# Designing a minibinder for subtilisin inhibitor 1

The target is subtilisin inhibitor 1 from the grasses (Poaceae).

Target sequence: MSKSSWPELVGVLATLAATQIALDRPDVAVEVLPPGAPLTPDYNPERVRVFIDNSGIVSQTPTIG

Starting binder: MEWTLTVLKVREEGDDIYVLFQFRDLEDGETVAVRLIIKSDGRYLIIYSDDPDYTEPDYETDDPAEVWRRIVEYYEAVIEERRALA

In silico complex, binder last:
Amino acid sequence: MSKSSWPELVGVLATLAATQIALDRPDVAVEVLPPGAPLTPDYNPERVRVFIDNSGIVSQTPTIG
Amino acid sequence: MEWTLTVLKVREEGDDIYVLFQFRDLEDGETVAVRLIIKSDGRYLIIYSDDPDYTEPDYETDDPAEVWRRIVEYYEAVIEERRALA
Repeated sequence: MSKSSWPELVGVLATLAATQIALDRPDVAVEVLPPGAPLTPDYNPERVRVFIDNSGIVSQTPTIG
Repeated sequence: MEWTLTVLKVREEGDDIYVLFQFRDLEDGETVAVRLIIKSDGRYLIIYSDDPDYTEPDYETDDPAEVWRRIVEYYEAVIEERRALA
């Protein structure tokens, strides 16, 4: 089964987290979003959004969508 | 300043990881690229260029929080400079 969720990356700095996701799934686009970034409510099976806090730390589980 | 960061490329070479990051400014669409080399010995090397011929690291640290701070500061400086020249 292809990995679609990275709960282990919560608390990890964004550059390291985004790198690991890209290594795990080279077929998806990894997009890091700072606090307050506007979000579309769409679903995209080829995207992983990485939400971070003001210190650049992953604040919620990155998942496909 | 509103932006997103994406991973444009990642590759493993030996025990090291080479990453090309791209910031995109959400107001005007300008992009700024930066490369990161993650060494197996725990060092992070930052190169402020997407030119593959430029291989000399601009900054080295063993602290991943410094990596984050440095690349965001670089992005902000580049965007401010481009806006002043436009």

All structures and binding changes here are computed rather than measured, reflecting how a structure prediction model judges each variant's interface.

## Facing the target's helix

Q: In the starting binder, F21 on strand 2 rests against target T15, and Y44 on strand 4 against target L16. What does F21P+Y44I do?

A: The design ranks far lower. P21 has no lasting target contact, I44 only grazes L16, and binder strand 1 loses contacts with target E31 and A18. Both aromatic rings are gone and proline may distort the strand, so either swap could be responsible.

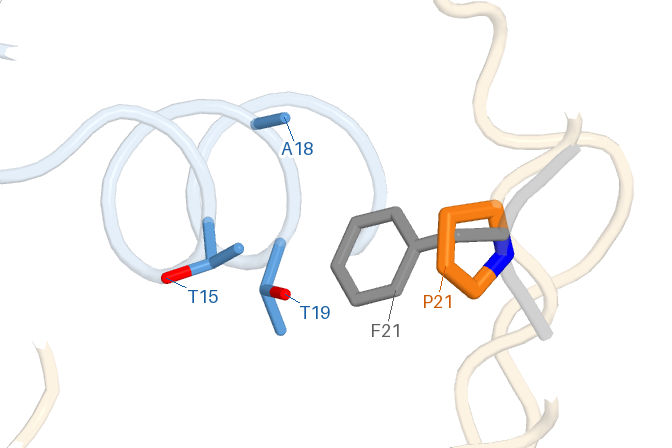
F21P beside target T15, A18 and T19, with the old side chain gray, the new one orange and the target's residues blue. Each close-up shows one of several predicted models, with close polar atoms joined by dashes; the discussion ignores those that don't recur across predictions.

Q: The binder's loop residue E2 brushes target G36, A37 and P38, while F21 lies against T15. How does E2M+F21H fare?

A: It is predicted to impair binding. M2 settles against G36 and A37, but H21 scarcely reaches T15, and binder contacts with target E31, A22 and T19 drop away. A smaller, more polar ring may cover T15 poorly.

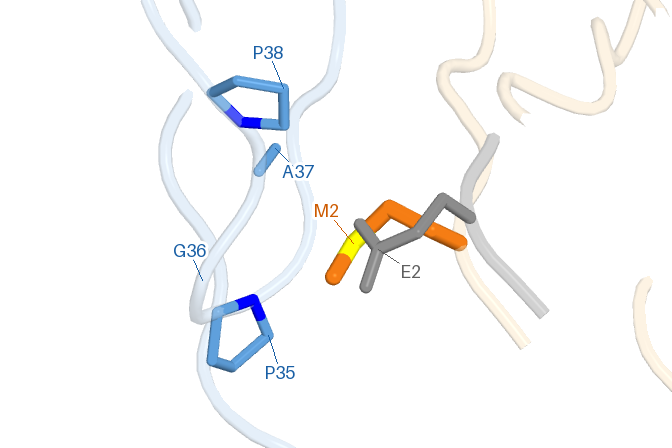
E2M near target P35, G36, A37 and P38.

Q: Binder V19, on strand 2, touches target T19, and P64, in the binder's helix, touches target L13 and L16. What follows from V19T+P64A?

A: The ranking is essentially unchanged, so the starting design remains the incumbent, the best so far. The new threonine hydrogen-bonds to target T19, and A64 retains only L16. Threonine is shaped like valine, which may make it an easy substitute.

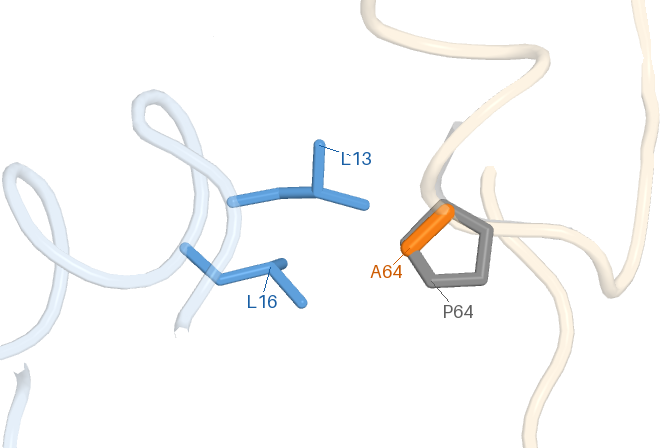
P64A beside target L13 and L16.

Q: Binder T6, on strand 1, leans on target E31. What if it changes along with P64, the neighbor of target L13 and L16, in T6S+P64A?

A: This design ranks higher and becomes the incumbent, carrying both swaps forward. S6 leaves E31 and just skims target V30, while A64 again touches only L16. These sparser contacts do not explain the gain. P64A made no apparent difference alongside V19T, which hints at T6S, but neither is tested alone.

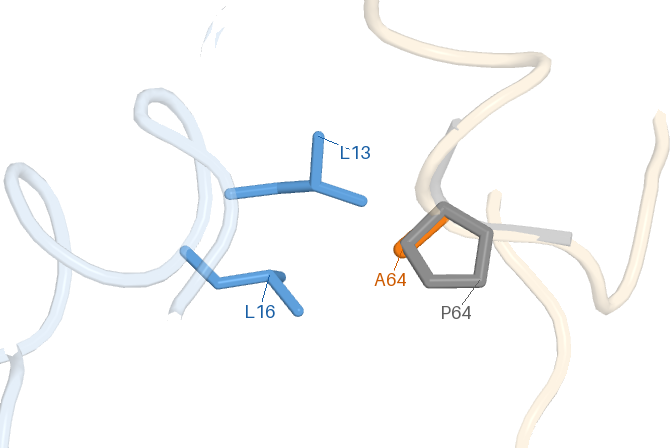
P64A with target L13 and L16.

## The strand pairing and its surroundings

Q: Binder L5, on strand 1, forms a backbone hydrogen bond with target V32 and nestles against it, while Y44 covers L16. What comes of L5Y+Y44M?

A: A large predicted loss. Y5 preserves both interactions with V32, but M44 hardly meets L16. Both replacements of Y44 have now loosened that contact, suggesting its broad ring matters, though tyrosine may also be too bulky at position 5.

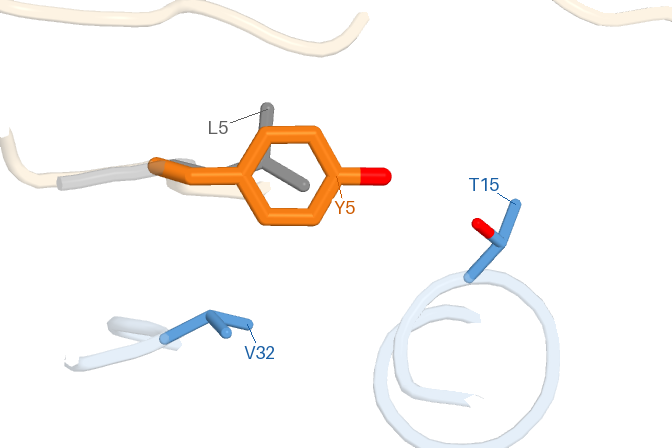
L5Y next to target T15 and V32.

Q: Binder T4, on strand 1, contacts target E31 and L33, and A64 contacts L16. How does T4I+A64Y compare with the incumbent?

A: It underperforms in silico. I4 keeps only E31. Y64 reaches both L13 and L16, and binder V7 gains a backbone hydrogen bond to target V30, but binder Y44 and I38 lose L16 and T19, respectively. The large new ring may displace its neighbors.

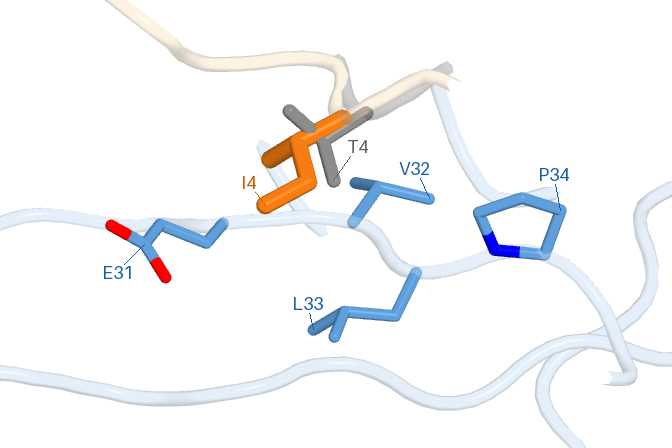
T4I alongside target E31, V32, L33 and P34.

Q: With binder L5 paired to target V32 and F21 against T15, what is the effect of L5M+F21Y?

A: The design ranks level with the incumbent and is not adopted. M5 keeps leucine's interactions. Y21 stays on T15 and adds hydrogen bonds to the T15 backbone and to target T19, while binder I38 loses its T19 contact. Both swaps roughly preserve size and character, which probably explains the tolerance.

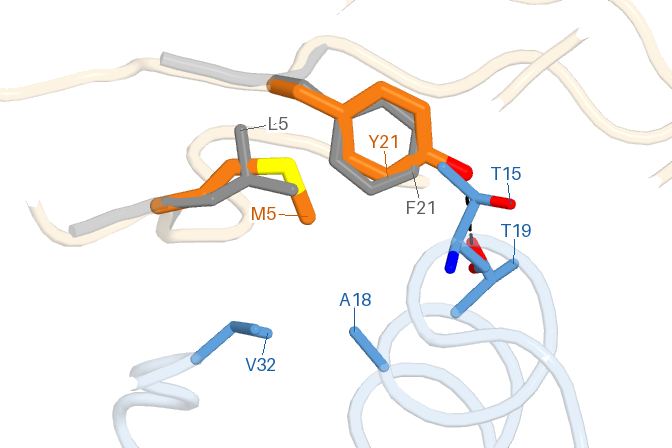
L5M and F21Y with target T15, A18, T19 and V32.

## Along the helix face

Q: Binder I17, on strand 2, sits against target L23, and F21 against T15. Where does I17G+F21Y land?

A: It is expected to be a much weaker binder. Y21 makes the same hydrogen bonds as before, but G17 has no side chain to offer L23. Since F21Y was tolerated in the previous design, glycine is the likelier cause, removing a hydrophobic contact and perhaps loosening the strand.

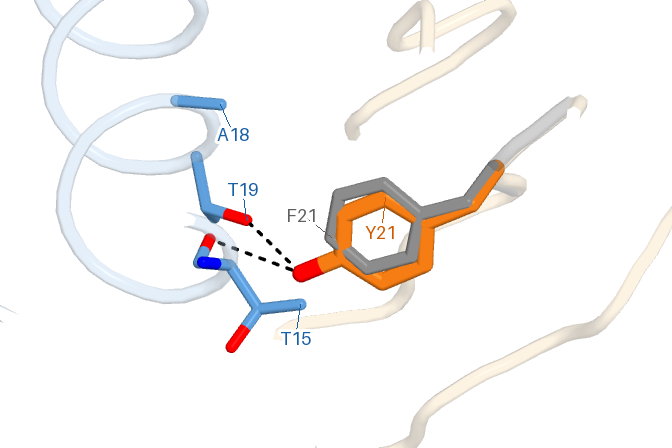
F21Y near target T15, A18 and T19.

Q: Binder E12, on strand 1, also touches target L23. What happens in E12I+F21Q, which changes it together with the ring covering T15?

A: Binding is predicted to be greatly impaired. I12 still meets L23, but binder I17 no longer does, and Q21 makes only glancing contact with T15. Flexible, polar glutamine is probably a poor stand-in for a flat ring, although E12I may contribute.

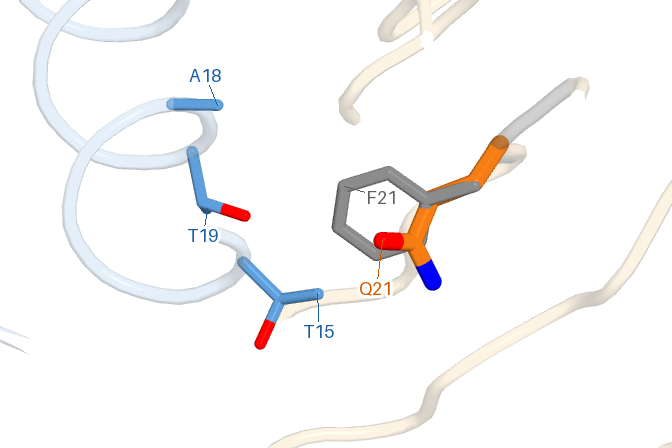
F21Q with target T15, A18 and T19.

Q: Binder L5 adjoins target V32, and binder V19 adjoins target T19. How does enlarging both, in L5W+V19M, turn out?

A: The design ranks far below the incumbent. W5 spreads over target A14, T15, A18 and V32, and M19 keeps T19, but binder F21 loses T15 and V7 loses A22. Tryptophan may be intruding on the space F21 occupies, so its extra reach comes at a price.

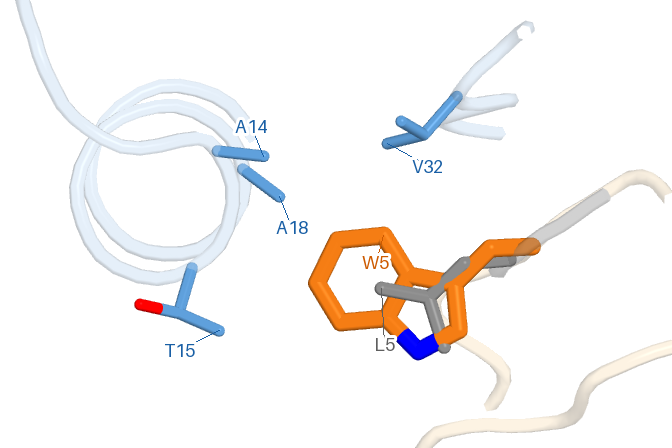
L5W among target A14, T15, A18 and V32.

Q: Binder F21 touches target T15, and I38, on strand 3, touches target T19. What should we expect from F21W+I38H?

A: It underperforms badly in silico. W21 contacts T15 and A18, and H38 stays on T19. Binder V7 gains contact and a backbone hydrogen bond with target V30 but gives up A22. The bulkier rings may shift how the binder sits, though their effects cannot be separated.

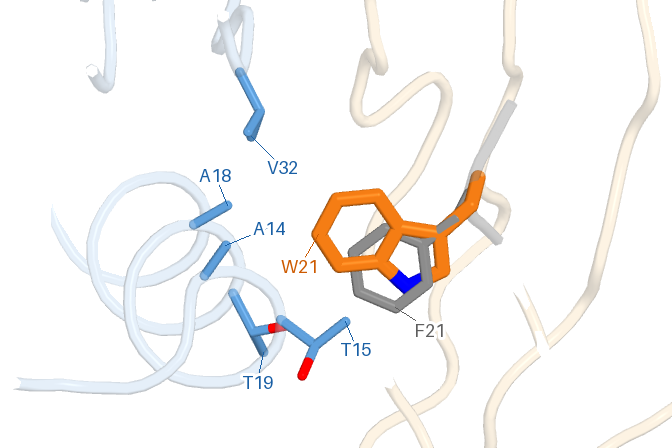
F21W beside target A14, T15, A18, T19 and V32.

## Strand 1 and the amino terminus

Q: On binder strand 1, L5 meets target V32, and V7 meets A18 and A22. What does exchanging them, L5V+V7L, do?

A: The predicted loss is large. V5 keeps the backbone hydrogen bond but no longer packs against V32. L7 holds A18 and bonds to the V30 backbone, yet loses A22, and binder contacts with target E31, L23 and T19 disappear too. Side-chain shape seems to matter here even when the chemistry stays hydrophobic.

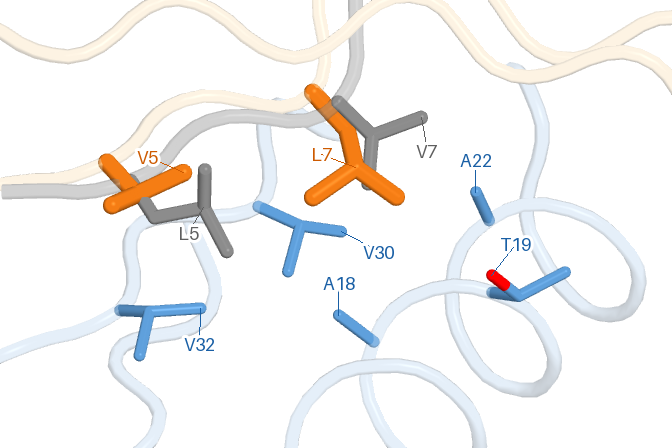
V7L and L5V with target A18, T19, A22, V30 and V32.

Q: Neither the binder's first residue, M1, nor A33 on its strand 3 is in sustained contact with the target. How does M1G+A33P fare?

A: It outperforms the incumbent in silico and replaces it, adding both swaps to T6S+P64A. Neither new residue holds a target contact, but binder V7 now touches target V30 and hydrogen-bonds to its backbone while retaining A18 and A22. An indirect adjustment of the sheet may be involved. The V30 bond also appears in lower-ranking designs, so it is no guarantee of a gain.

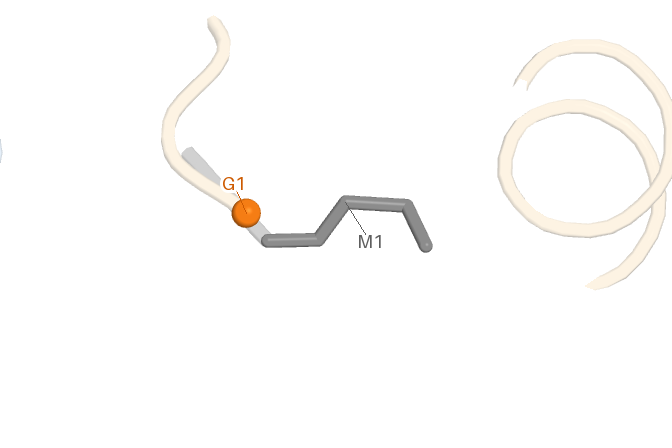
M1G, with no target residue close enough to be drawn.

## Around target T19 and L16

Q: Binder V19 and I38 both press against target T19. What results from making them polar with V19T+I38Q?

A: There is no appreciable predicted change, and the incumbent stays. The new threonine again hydrogen-bonds to target T19, while Q38 only brushes it and L16. The target's threonine carries both a methyl and a hydroxyl, so it may accept either nonpolar or polar neighbors.

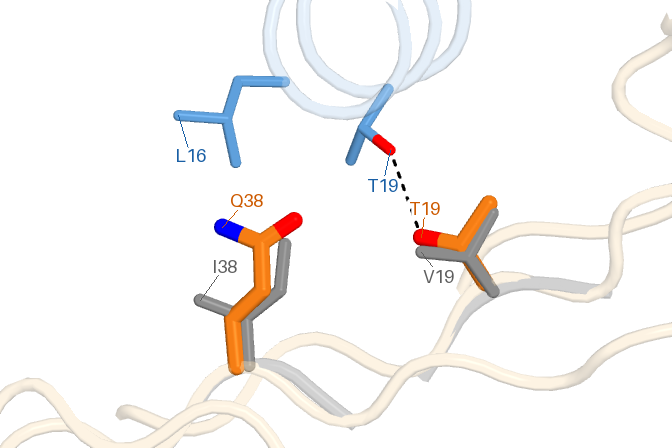
I38Q and V19T near target L16 and T19.

Q: Binder E2 skims target G36, A37 and P38, and F21 rests on T15. What about E2A+F21Y?

A: It ranks about the same, leaving the incumbent in place. A2 faintly contacts P38, Y21 repeats its hydrogen bonds to the T15 backbone and T19, and binder V7 stops packing against target V30. The hydroxyl's bonds may merely repay the cost of taking it out of water.

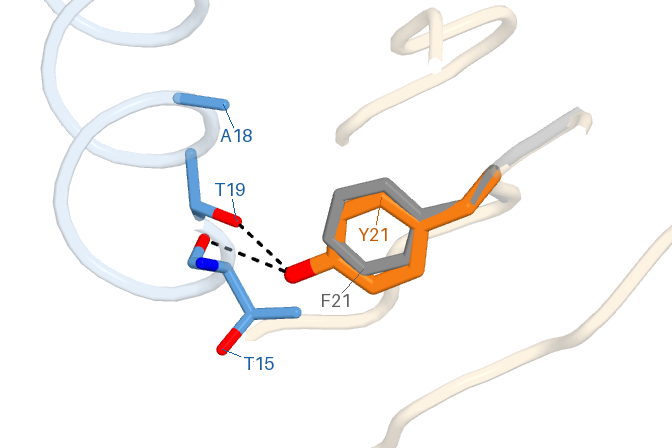
F21Y against target T15, A18 and T19.

Q: Binder I17 contacts target L23, and A64 contacts L16. How does I17N+A64R compare?

A: It is expected to be a weaker binder. N17 makes only marginal contact with target T19 and L23, while R64 extends over L13 and L16. Both swaps put polar groups beside leucines, which likely prefer hydrophobic partners.

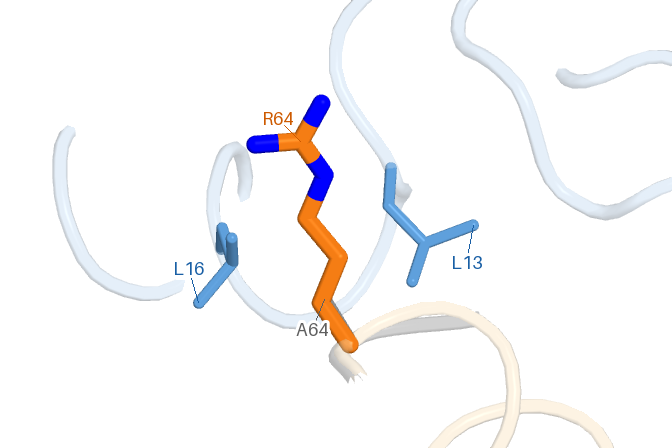
A64R beside target L13 and L16.

## What this target wants from a binder

The best design overall carries M1G+T6S+A33P+P64A. It ranks higher than the start, and its interface is confidently predicted.

Final binder: GEWTLSVLKVREEGDDIYVLFQFRDLEDGETVPVRLIIKSDGRYLIIYSDDPDYTEPDYETDDAAEVWRRIVEYYEAVIEERRALA

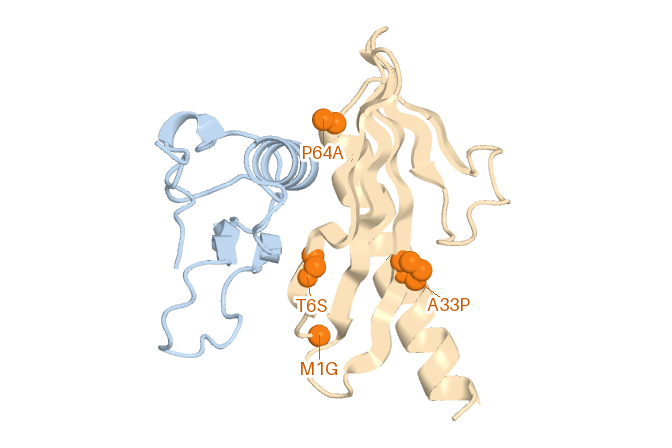
The whole final complex, with the target pale blue, the binder pale orange and side chains that differ from the start as orange spheres.

The predictions favor a binder that pairs an edge strand with the target's strand and covers the neighboring helix with closely fitted, mostly hydrophobic side chains. Binder L5 and V7 make the backbone bonds to target V32 and V30. Leucine or methionine suits position 5, and valine at 7 also reaches A18 and A22.

Along the helix, the favored arrangement has phenylalanine or tyrosine at binder position 21 over target T15, isoleucine at 17 against L23, and tyrosine at 44 with a small residue at 64 beside L16. Near target T19 there is latitude, with threonine at 19 and glutamine at 38 tolerated. Binder W3, V10, L26 and W68 also make contacts but are never varied.

The predictions disfavor aromatic rings or valine at 5, proline, histidine, glutamine or tryptophan at 21, glycine or asparagine at 17, isoleucine or methionine at 44, and tyrosine or arginine at 64. Because every swap comes with a partner, these preferences are inferences. Above all, the predictions argue against adding bulk that wins new contacts at the expense of existing ones.